# Substitutions in a Minibinder for a Pelosinus ERF Protein

The target was the pathogenesis-related transcriptional factor and ERF protein from Pelosinus.

Target sequence: MRNEYEVRGNVTVIFLQRKDGSKMEARISTSKLEKVQAIDGKFYPMWHKRKQTFYARCDLKISVARVKCTMLHRVIAEPGKGQHTTHLNDDGLDCVDSNLMNVAPFIKTKDAIKQAIPVKRPTSGTKGVTFHTASKRWAATVFHQGKRYCLGYKAEEADAVKLVLDFRKEKGIK

Starting minibinder: DQEVVQIIEEYVEYSNEIPDPKVRQLARDFRDFMRKNPGKTARDFYRYLKKNDPEFVDYLDDNI

Co-folded model of the target and the binder:
């Protein structure tokens, strides 16, 4: 990233230069600054007529004849295939983590909130380990021979993973 | 317009991995258009959609 920026605690401000020379501000969570710095380009404000807000856009030169555009909100939220990133407060330059939600194709922000579609819910790579957003804890569960074994809750993912792996090893489960 | 063309290209490329009927229909329409119009591009398909189904283009534009 070639933009000027200012770290303001947990929020970092990125300065966007308009064509008329005036500046606009985009906001990110400071924890995402390294990810944004890795982008080889300069973000500029792009007006989105339907959303009635600005987005921060960067154009990346792939080849002599080809340019790929990248949106700051998508760099931050990393939507999955077919997902898009929406802003909870409708401010397209507010890319703080808590303002971003990844949603299925064509799902609008108000409908996603109504459906309680989770965007930043952590997931585990280990079967039987799930994050419970209300308690902010990791549940460890094993299903074996038609029985459900509730092994407990842990604050850290690794501790819940250990519960599952130790139980499977003890019972001879794959 | 480039941003919408990129969304079309992504949805067509990954249509089998995206569980959405509008994305699957978009991919079918794109393949049919390209079969009937050799030498045309995704930008030409975007122009075709904008002329013939502007509401759907608005839906795509909301995904950028």
């Amino acid at each position: 990233m070639r933009n000027e920026y200012e770290v303001r605690g947990n929020v970092t401000v990125i300065f966007l230069q308009r064509k008329d020379g005036s500046k606009m501000e985009a906001r990110i969570s400071t924890s995402k600054l390294e990810k944004v710095q890795a982008i080889d380009g300069k973000f500029y404000p792009m007006w989105h007529k339907r959303k009635q807000t600005f987005y921060a856009r960067c154009d990346l030169k792939i080849s002599v004849a080809r340019v790929k555009c990248t949106m700051l909100h998508r760099v931050i939220a990393e939507p999955g295939k077919g997902q898009h990133t929406t802003h909870l407060n409708d401010d397209g330059l507010d890319c703080v983590d808590s303002n971003l939600m990844n949603v299925a194709p064509f799902i609008k922000t108000k409908d996603a909130i109504k459906q309680a579609i989770p965007v930043k819910r952590p997931t585990s790579g280990t079967k039987g380990v799930t994050f419970h957003t209300a308690s902010k804890r990791w549940a460890a569960t094993v299903f074996h021979q038609g029985k459900r074994y509730c092994l407990g809750y842990k604050a850290e993912e690794a501790d819940a993973v250990k519960l599952v792996l130790d139980f499977r090893k003890e019972k001879g489960i794959k | 317009d480039q941003e919408v063309v990129q969304i079309i290209e992504e949805y067509v490329e990954y249509s089998n991995e995206i569980p959405d009927p509008k994305v699957r229909q978009l991919a079918r329409d794109f393949r049919d258009f390209m079969r009937k119009n050799p030498g045309k591009t995704a930008r030409d398909f975007y122009r075709y959609l904008k002329k013939n189904d502007p509401e759907f283009v608005d839906y795509l534009d909301d995904n950028i």

All structures and binding outcomes described here were computed, not measured in experiments.

## Helix 1, helix 4 and the loop beside target F106

Candidate 1 combined Y11H with L60I and was predicted to destabilize the complex severely. In the starting binder, Y11 hydrogen-bonded to the target's G82 backbone and lay against P105 and F106, while binder L60 also touched F106. The variant could not be placed reliably, perhaps because a smaller, more polar ring covered this nonpolar patch poorly.

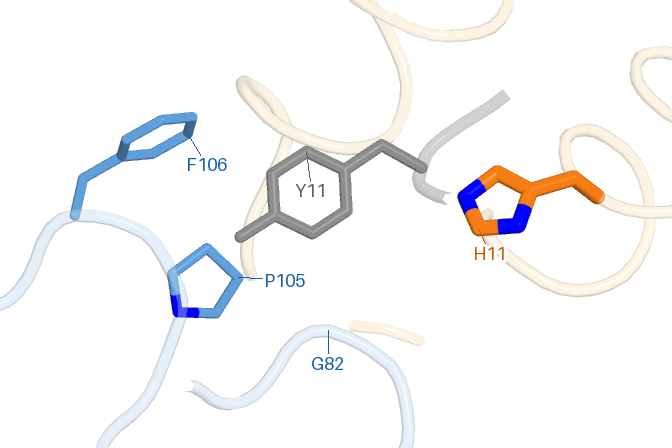
Y11H overlaid on the starting pose, with the old side chain gray, the new one orange and target G82, P105 and F106 blue. Only one of the repeated predictions is pictured each time, with dashes for its possible hydrogen bonds; the text follows the consensus of the predictions, so the two can differ.

Candidate 2, Q2G with N63K, was expected to reduce affinity. Glycine gave up glutamine's contacts with target R57, V67 and C69. Lysine kept hydrogen bonds to target R74 and H84 but lost asparagine's packing and hydrogen bond with F106. Binder E10 also lost its partners, so several changes could have contributed.

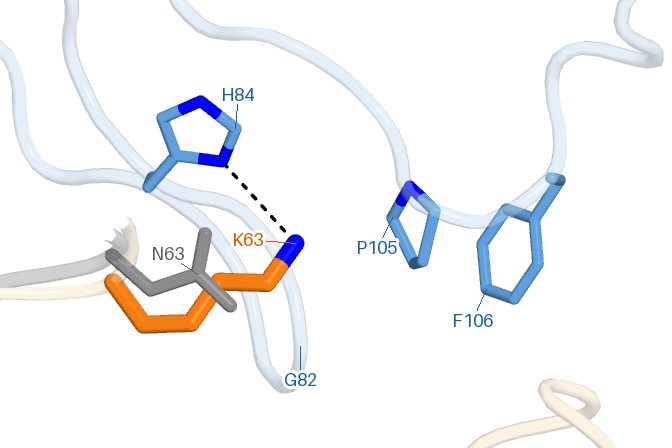
N63K beside target G82, H84, P105 and F106.

A large drop in affinity was predicted for candidate 3, D20P with D58S. Binder D20 had rested against target P105 and F106, and binder D58 had formed a salt bridge with target R50. No dependable pose emerged. Proline may have distorted the loop, while serine removed a complementary charge.

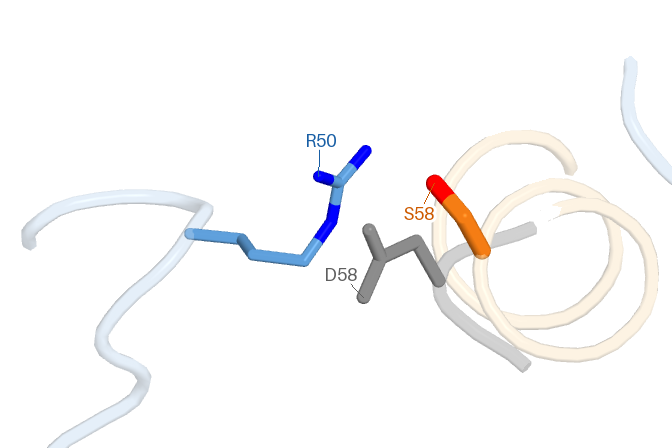
D58S near target R50, overlaid on the starting pose.

Candidate 4 introduced D20E and K22V, which were predicted to destabilize the complex greatly. Both original residues had touched target F106, and the new contacts were uncertain. Keeping the charge at binder position 20 was insufficient in this pairing.

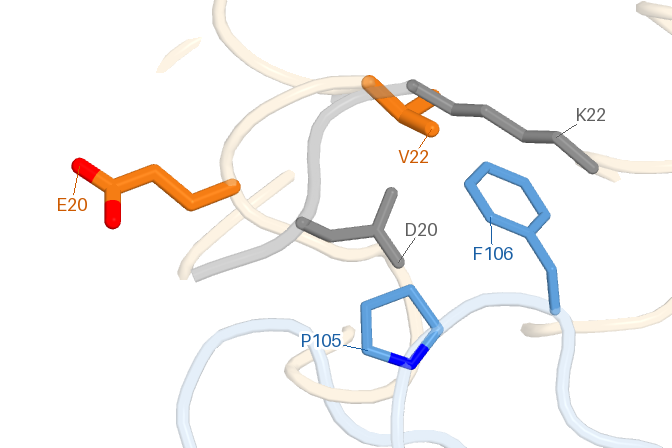
D20E and K22V on the starting pose, beside target P105 and F106.

With Y11D and D20N, candidate 5 was expected to reduce affinity sharply. Both binder positions had bordered target P105 and F106. The model gave no clear placement, but exchanging an aromatic ring for a carboxylate plausibly disfavored burial there.

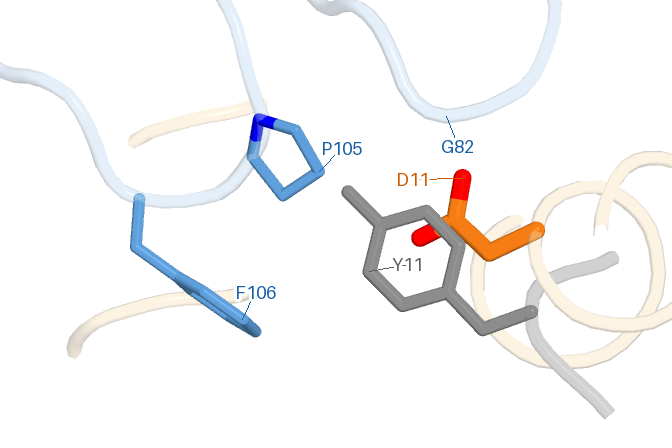
Y11D on the starting pose, with target G82, P105 and F106.

E3M and D20L made candidate 6, and strong destabilization was predicted. Methionine could not reproduce binder E3's salt bridge with target R57. Leucine might seem suited to target P105 and F106, but no reliable structure showed whether it fitted.

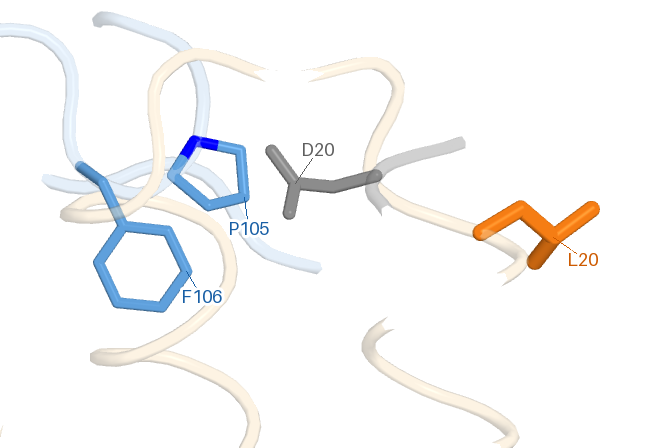
D20L superimposed on the starting pose, near target P105 and F106.

Candidate 7 paired D20P with Y59S and was expected to reduce affinity greatly. Both substitutions altered neighbors of target F106, and the binder's position became uncertain. Serine probably offered too little packing surface, although the proline could also have been responsible.

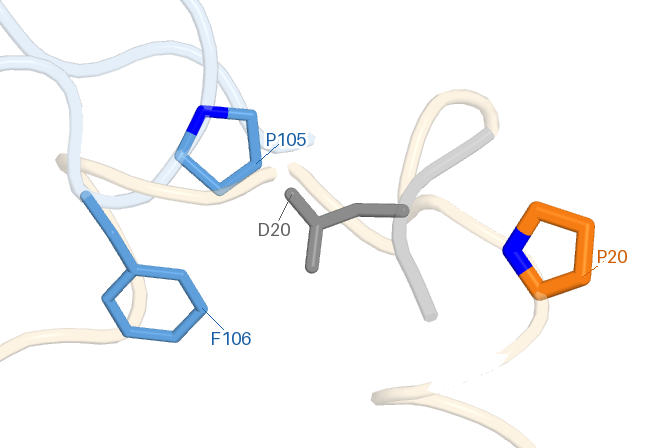
D20P on the starting pose, next to target P105 and F106.

## The binder's C-terminal end and the charges of helix 1

Candidate 8 carried Y59F and D61P, a pair predicted to destabilize the complex severely. Binder D61 had hydrogen-bonded to target H48 through both backbone and side chain. Without a trustworthy pose, proline was the likelier suspect on chemical grounds: it lacks a carboxylate and an amide hydrogen, whereas phenylalanine preserved a ring that could meet target F106.

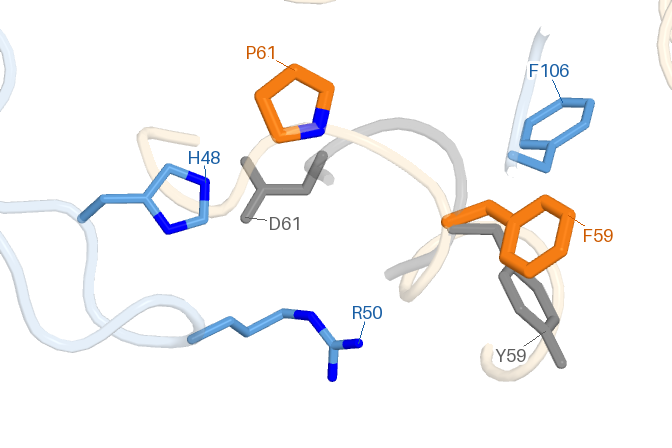
Y59F and D61P on the starting pose, with target H48, R50 and F106.

For candidate 9, E9N with I64P, a steep reduction in affinity was expected. Binder E9 had paired with target R66, while binder I64 packed against target H48 and Y55 and hydrogen-bonded through its backbone to H73. Proline may have disrupted this terminal anchor, though the variant's contacts remained unresolved.

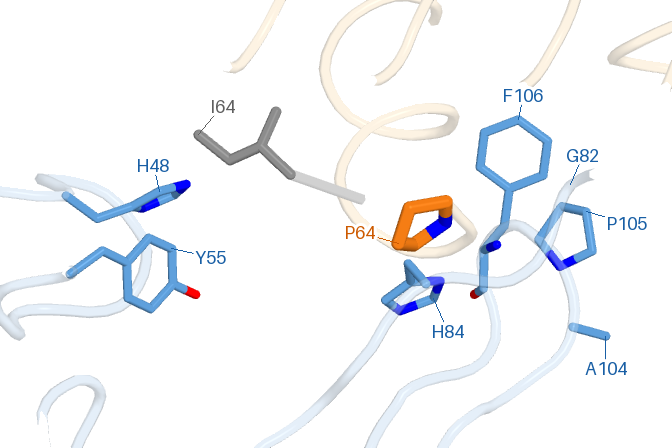
I64P on the starting pose, among target residues including H48, Y55 and H84.

Candidate 10, E9R with Y59I, was predicted to leave affinity about unchanged and was not adopted. Arginine lost the salt bridge to target R66, while isoleucine maintained packing against target F106. Target R74 lost its salt bridge with binder E10 but gained a hydrogen bond from the binder's I64 backbone. Neither E9 nor a ring at position 59 therefore appeared essential.

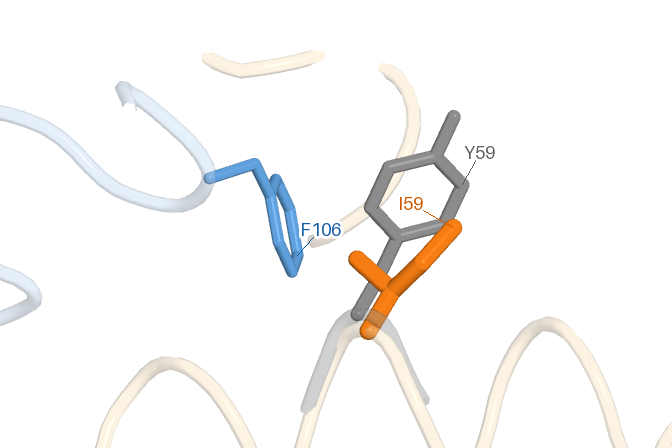
Y59I beside target F106.

Y11L and D62E, in candidate 11, were expected to reduce affinity drastically. Leucine removed the ring facing target P105 and F106, and glutamate lengthened a side chain that had paired with target R50 and touched K51. Either could have spoiled the fit, and no credible pose distinguished them.

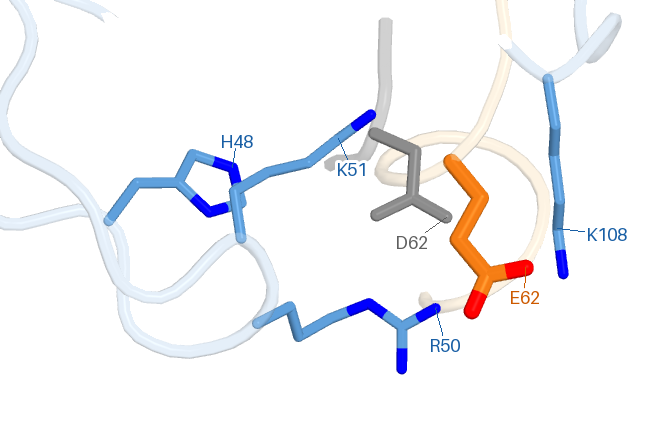
D62E on the starting pose, with target H48, R50, K51 and K108.

Candidate 12 joined E10L to Y59E and was predicted to destabilize the complex greatly. Binder E10 had made polar contacts with target R74 and G82 that a leucine side chain cannot supply. Y59E presumably brought an unwelcome charge near target F106, although the placement was uncertain. The starting design remained the current lead.

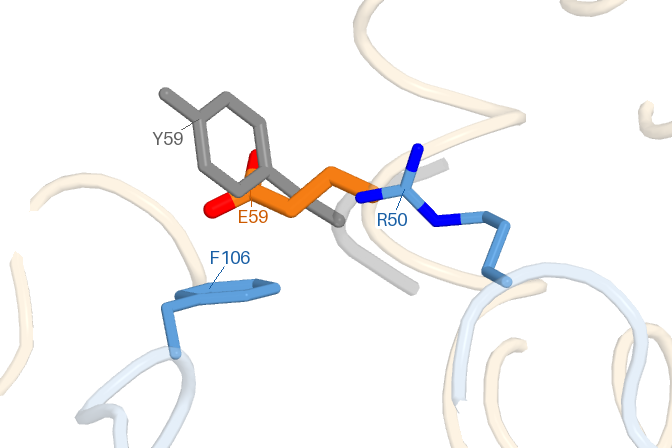
Y59E overlaid on the starting pose, near target R50 and F106.

## The binder's N-terminus and the target strand at V67 to C69

Candidate 13 combined Q2L with R24Q and was expected to enhance affinity. Leucine exchanged glutamine's hydrogen bonds to target R57 and V67 for packing against K68, while keeping contact with C69. Nonpolar burial may have outweighed those bonds and the lost contacts of binder E10 with target R74 and binder I18 with target P105. Binder position 24 had no consistent target contact before or after, but an indirect contribution remained possible. Both substitutions were carried forward in the current lead.

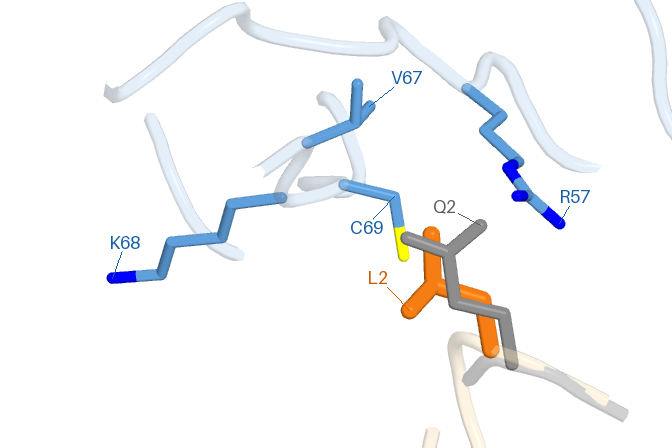
Q2L beside target R57, V67, K68 and C69.

L2Q and F56W, in candidate 14, were predicted to destabilize the complex relative to that lead. Glutamine regained its hydrogen bond to the target's V67 backbone but lost packing against K68. Tryptophan touched target F106, as phenylalanine had. The result was consistent with a preference for leucine at position 2, without excluding a cost from the larger ring.

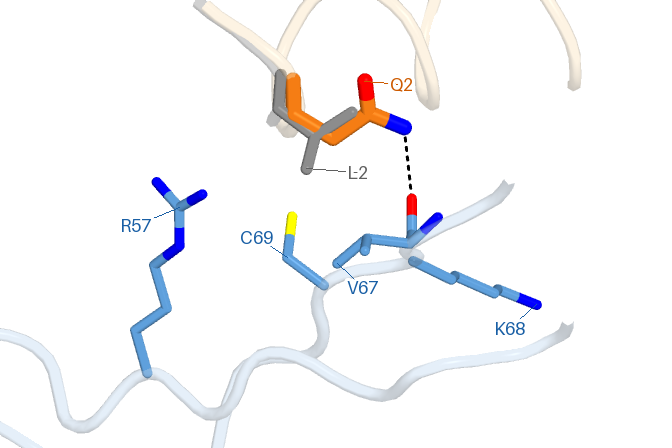
L2Q with target R57, V67, K68 and C69.

## Polar contacts around target H48, R50 and H84

Candidate 15 introduced D61L and D62S, and a large reduction in affinity was expected. The binder's two aspartates had supplied hydrogen bonding to target H48 and a salt bridge to target R50. The variant found no convincing pose, suggesting that this basic region favored acidic partners.

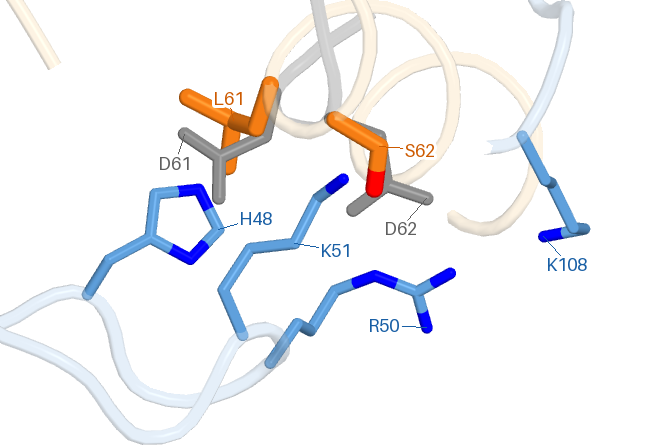
D61L and D62S on the current lead's pose, with target H48, R50, K51 and K108.

With D20L and N63T, candidate 16 was predicted to destabilize the complex severely. Both original residues had touched target F106, and binder N63 had hydrogen-bonded to target R74, H84 and F106. Branched threonine may not have reproduced that network, but its contacts could not be established.

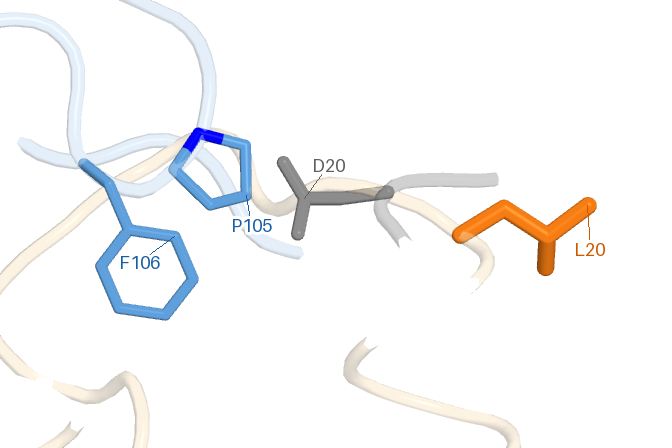
D20L overlaid on the current lead's pose, near target P105 and F106.

## Nonpolar packing at target F106 and C69

Candidate 17, Y11F with Y59L, was predicted to stabilize the complex and became the current lead. Phenylalanine retained packing against target G82, P105 and F106, and leucine still met F106. In the preceding lead, binder Y11 no longer showed its hydrogen bond to G82, so removing hydroxyls may have made burial cheaper. Binder E3 gained contact with target M71, while binder I18 and D20 lost contact with target K81 and P105, respectively. Neither substitution could be credited alone.

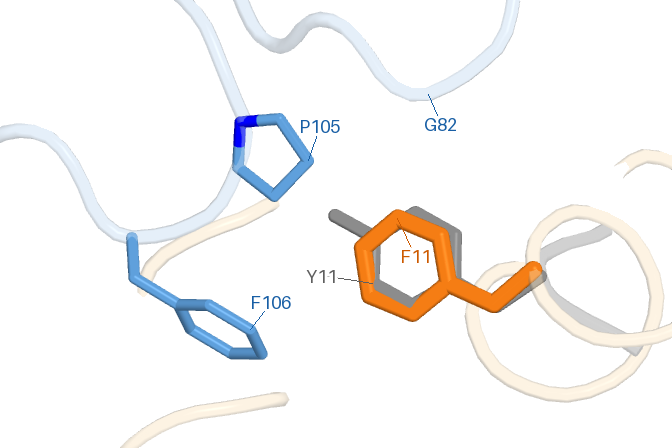
Y11F against target G82, P105 and F106.

Candidate 18 applied L2F and F11L to that lead and was expected to reduce affinity. Phenylalanine at position 2 kept contact with target K68 and C69 but lost V67, which leucine reached in this lead. Leucine at position 11 still touched target G82 and P105 but no longer F106. Shape apparently mattered as well as hydrophobicity, and neither substitution was kept.

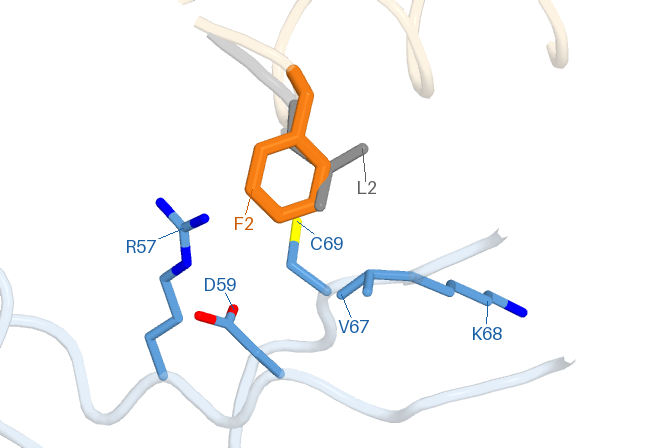
L2F near target R57, D59, V67, K68 and C69.

## The interface as a whole

Candidate 17 was the best design overall. It carried Q2L, Y11F, R24Q and Y59L, which together were expected to enhance affinity greatly over the start.

Final minibinder: DLEVVQIIEEFVEYSNEIPDPKVQQLARDFRDFMRKNPGKTARDFYRYLKKNDPEFVDLLDDNI

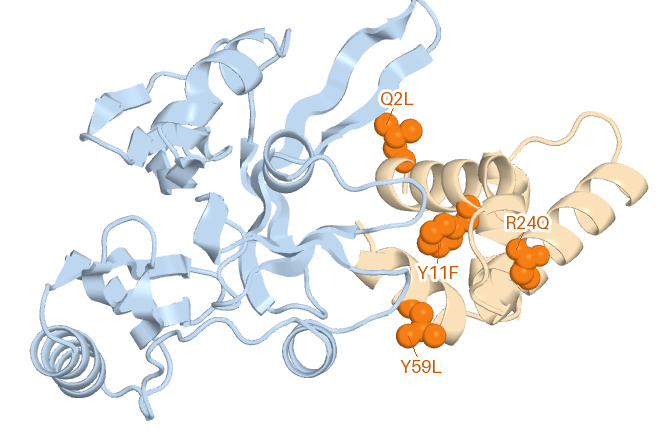
The final complex, with the target pale blue, the binder pale orange and side chains that differ from the start as orange spheres.

The predictions favored a largely nonpolar cradle around target P105 and F106, built from binder F11, V23, F56, L59 and L60. Position 11 fared best with phenylalanine, whereas position 59 accepted leucine or isoleucine. Leucine at binder position 2 appeared to suit the target strand from V67 to C69.

Around this packing, the favored design retained polar partners: binder E3 for target R57, D61 for H48, D62 for R50, and N63 for H84 and the F106 backbone. Binder I64 supplied a nonpolar side chain against target H48, Y55 and M71.

The predictions disfavored candidates with smaller or charged residues at binder position 11, serine or glutamate at 59, proline near the C-terminus, or replacements of D20 or D61 through N63. Because substitutions always came in pairs, these preferences remained inferences about each position.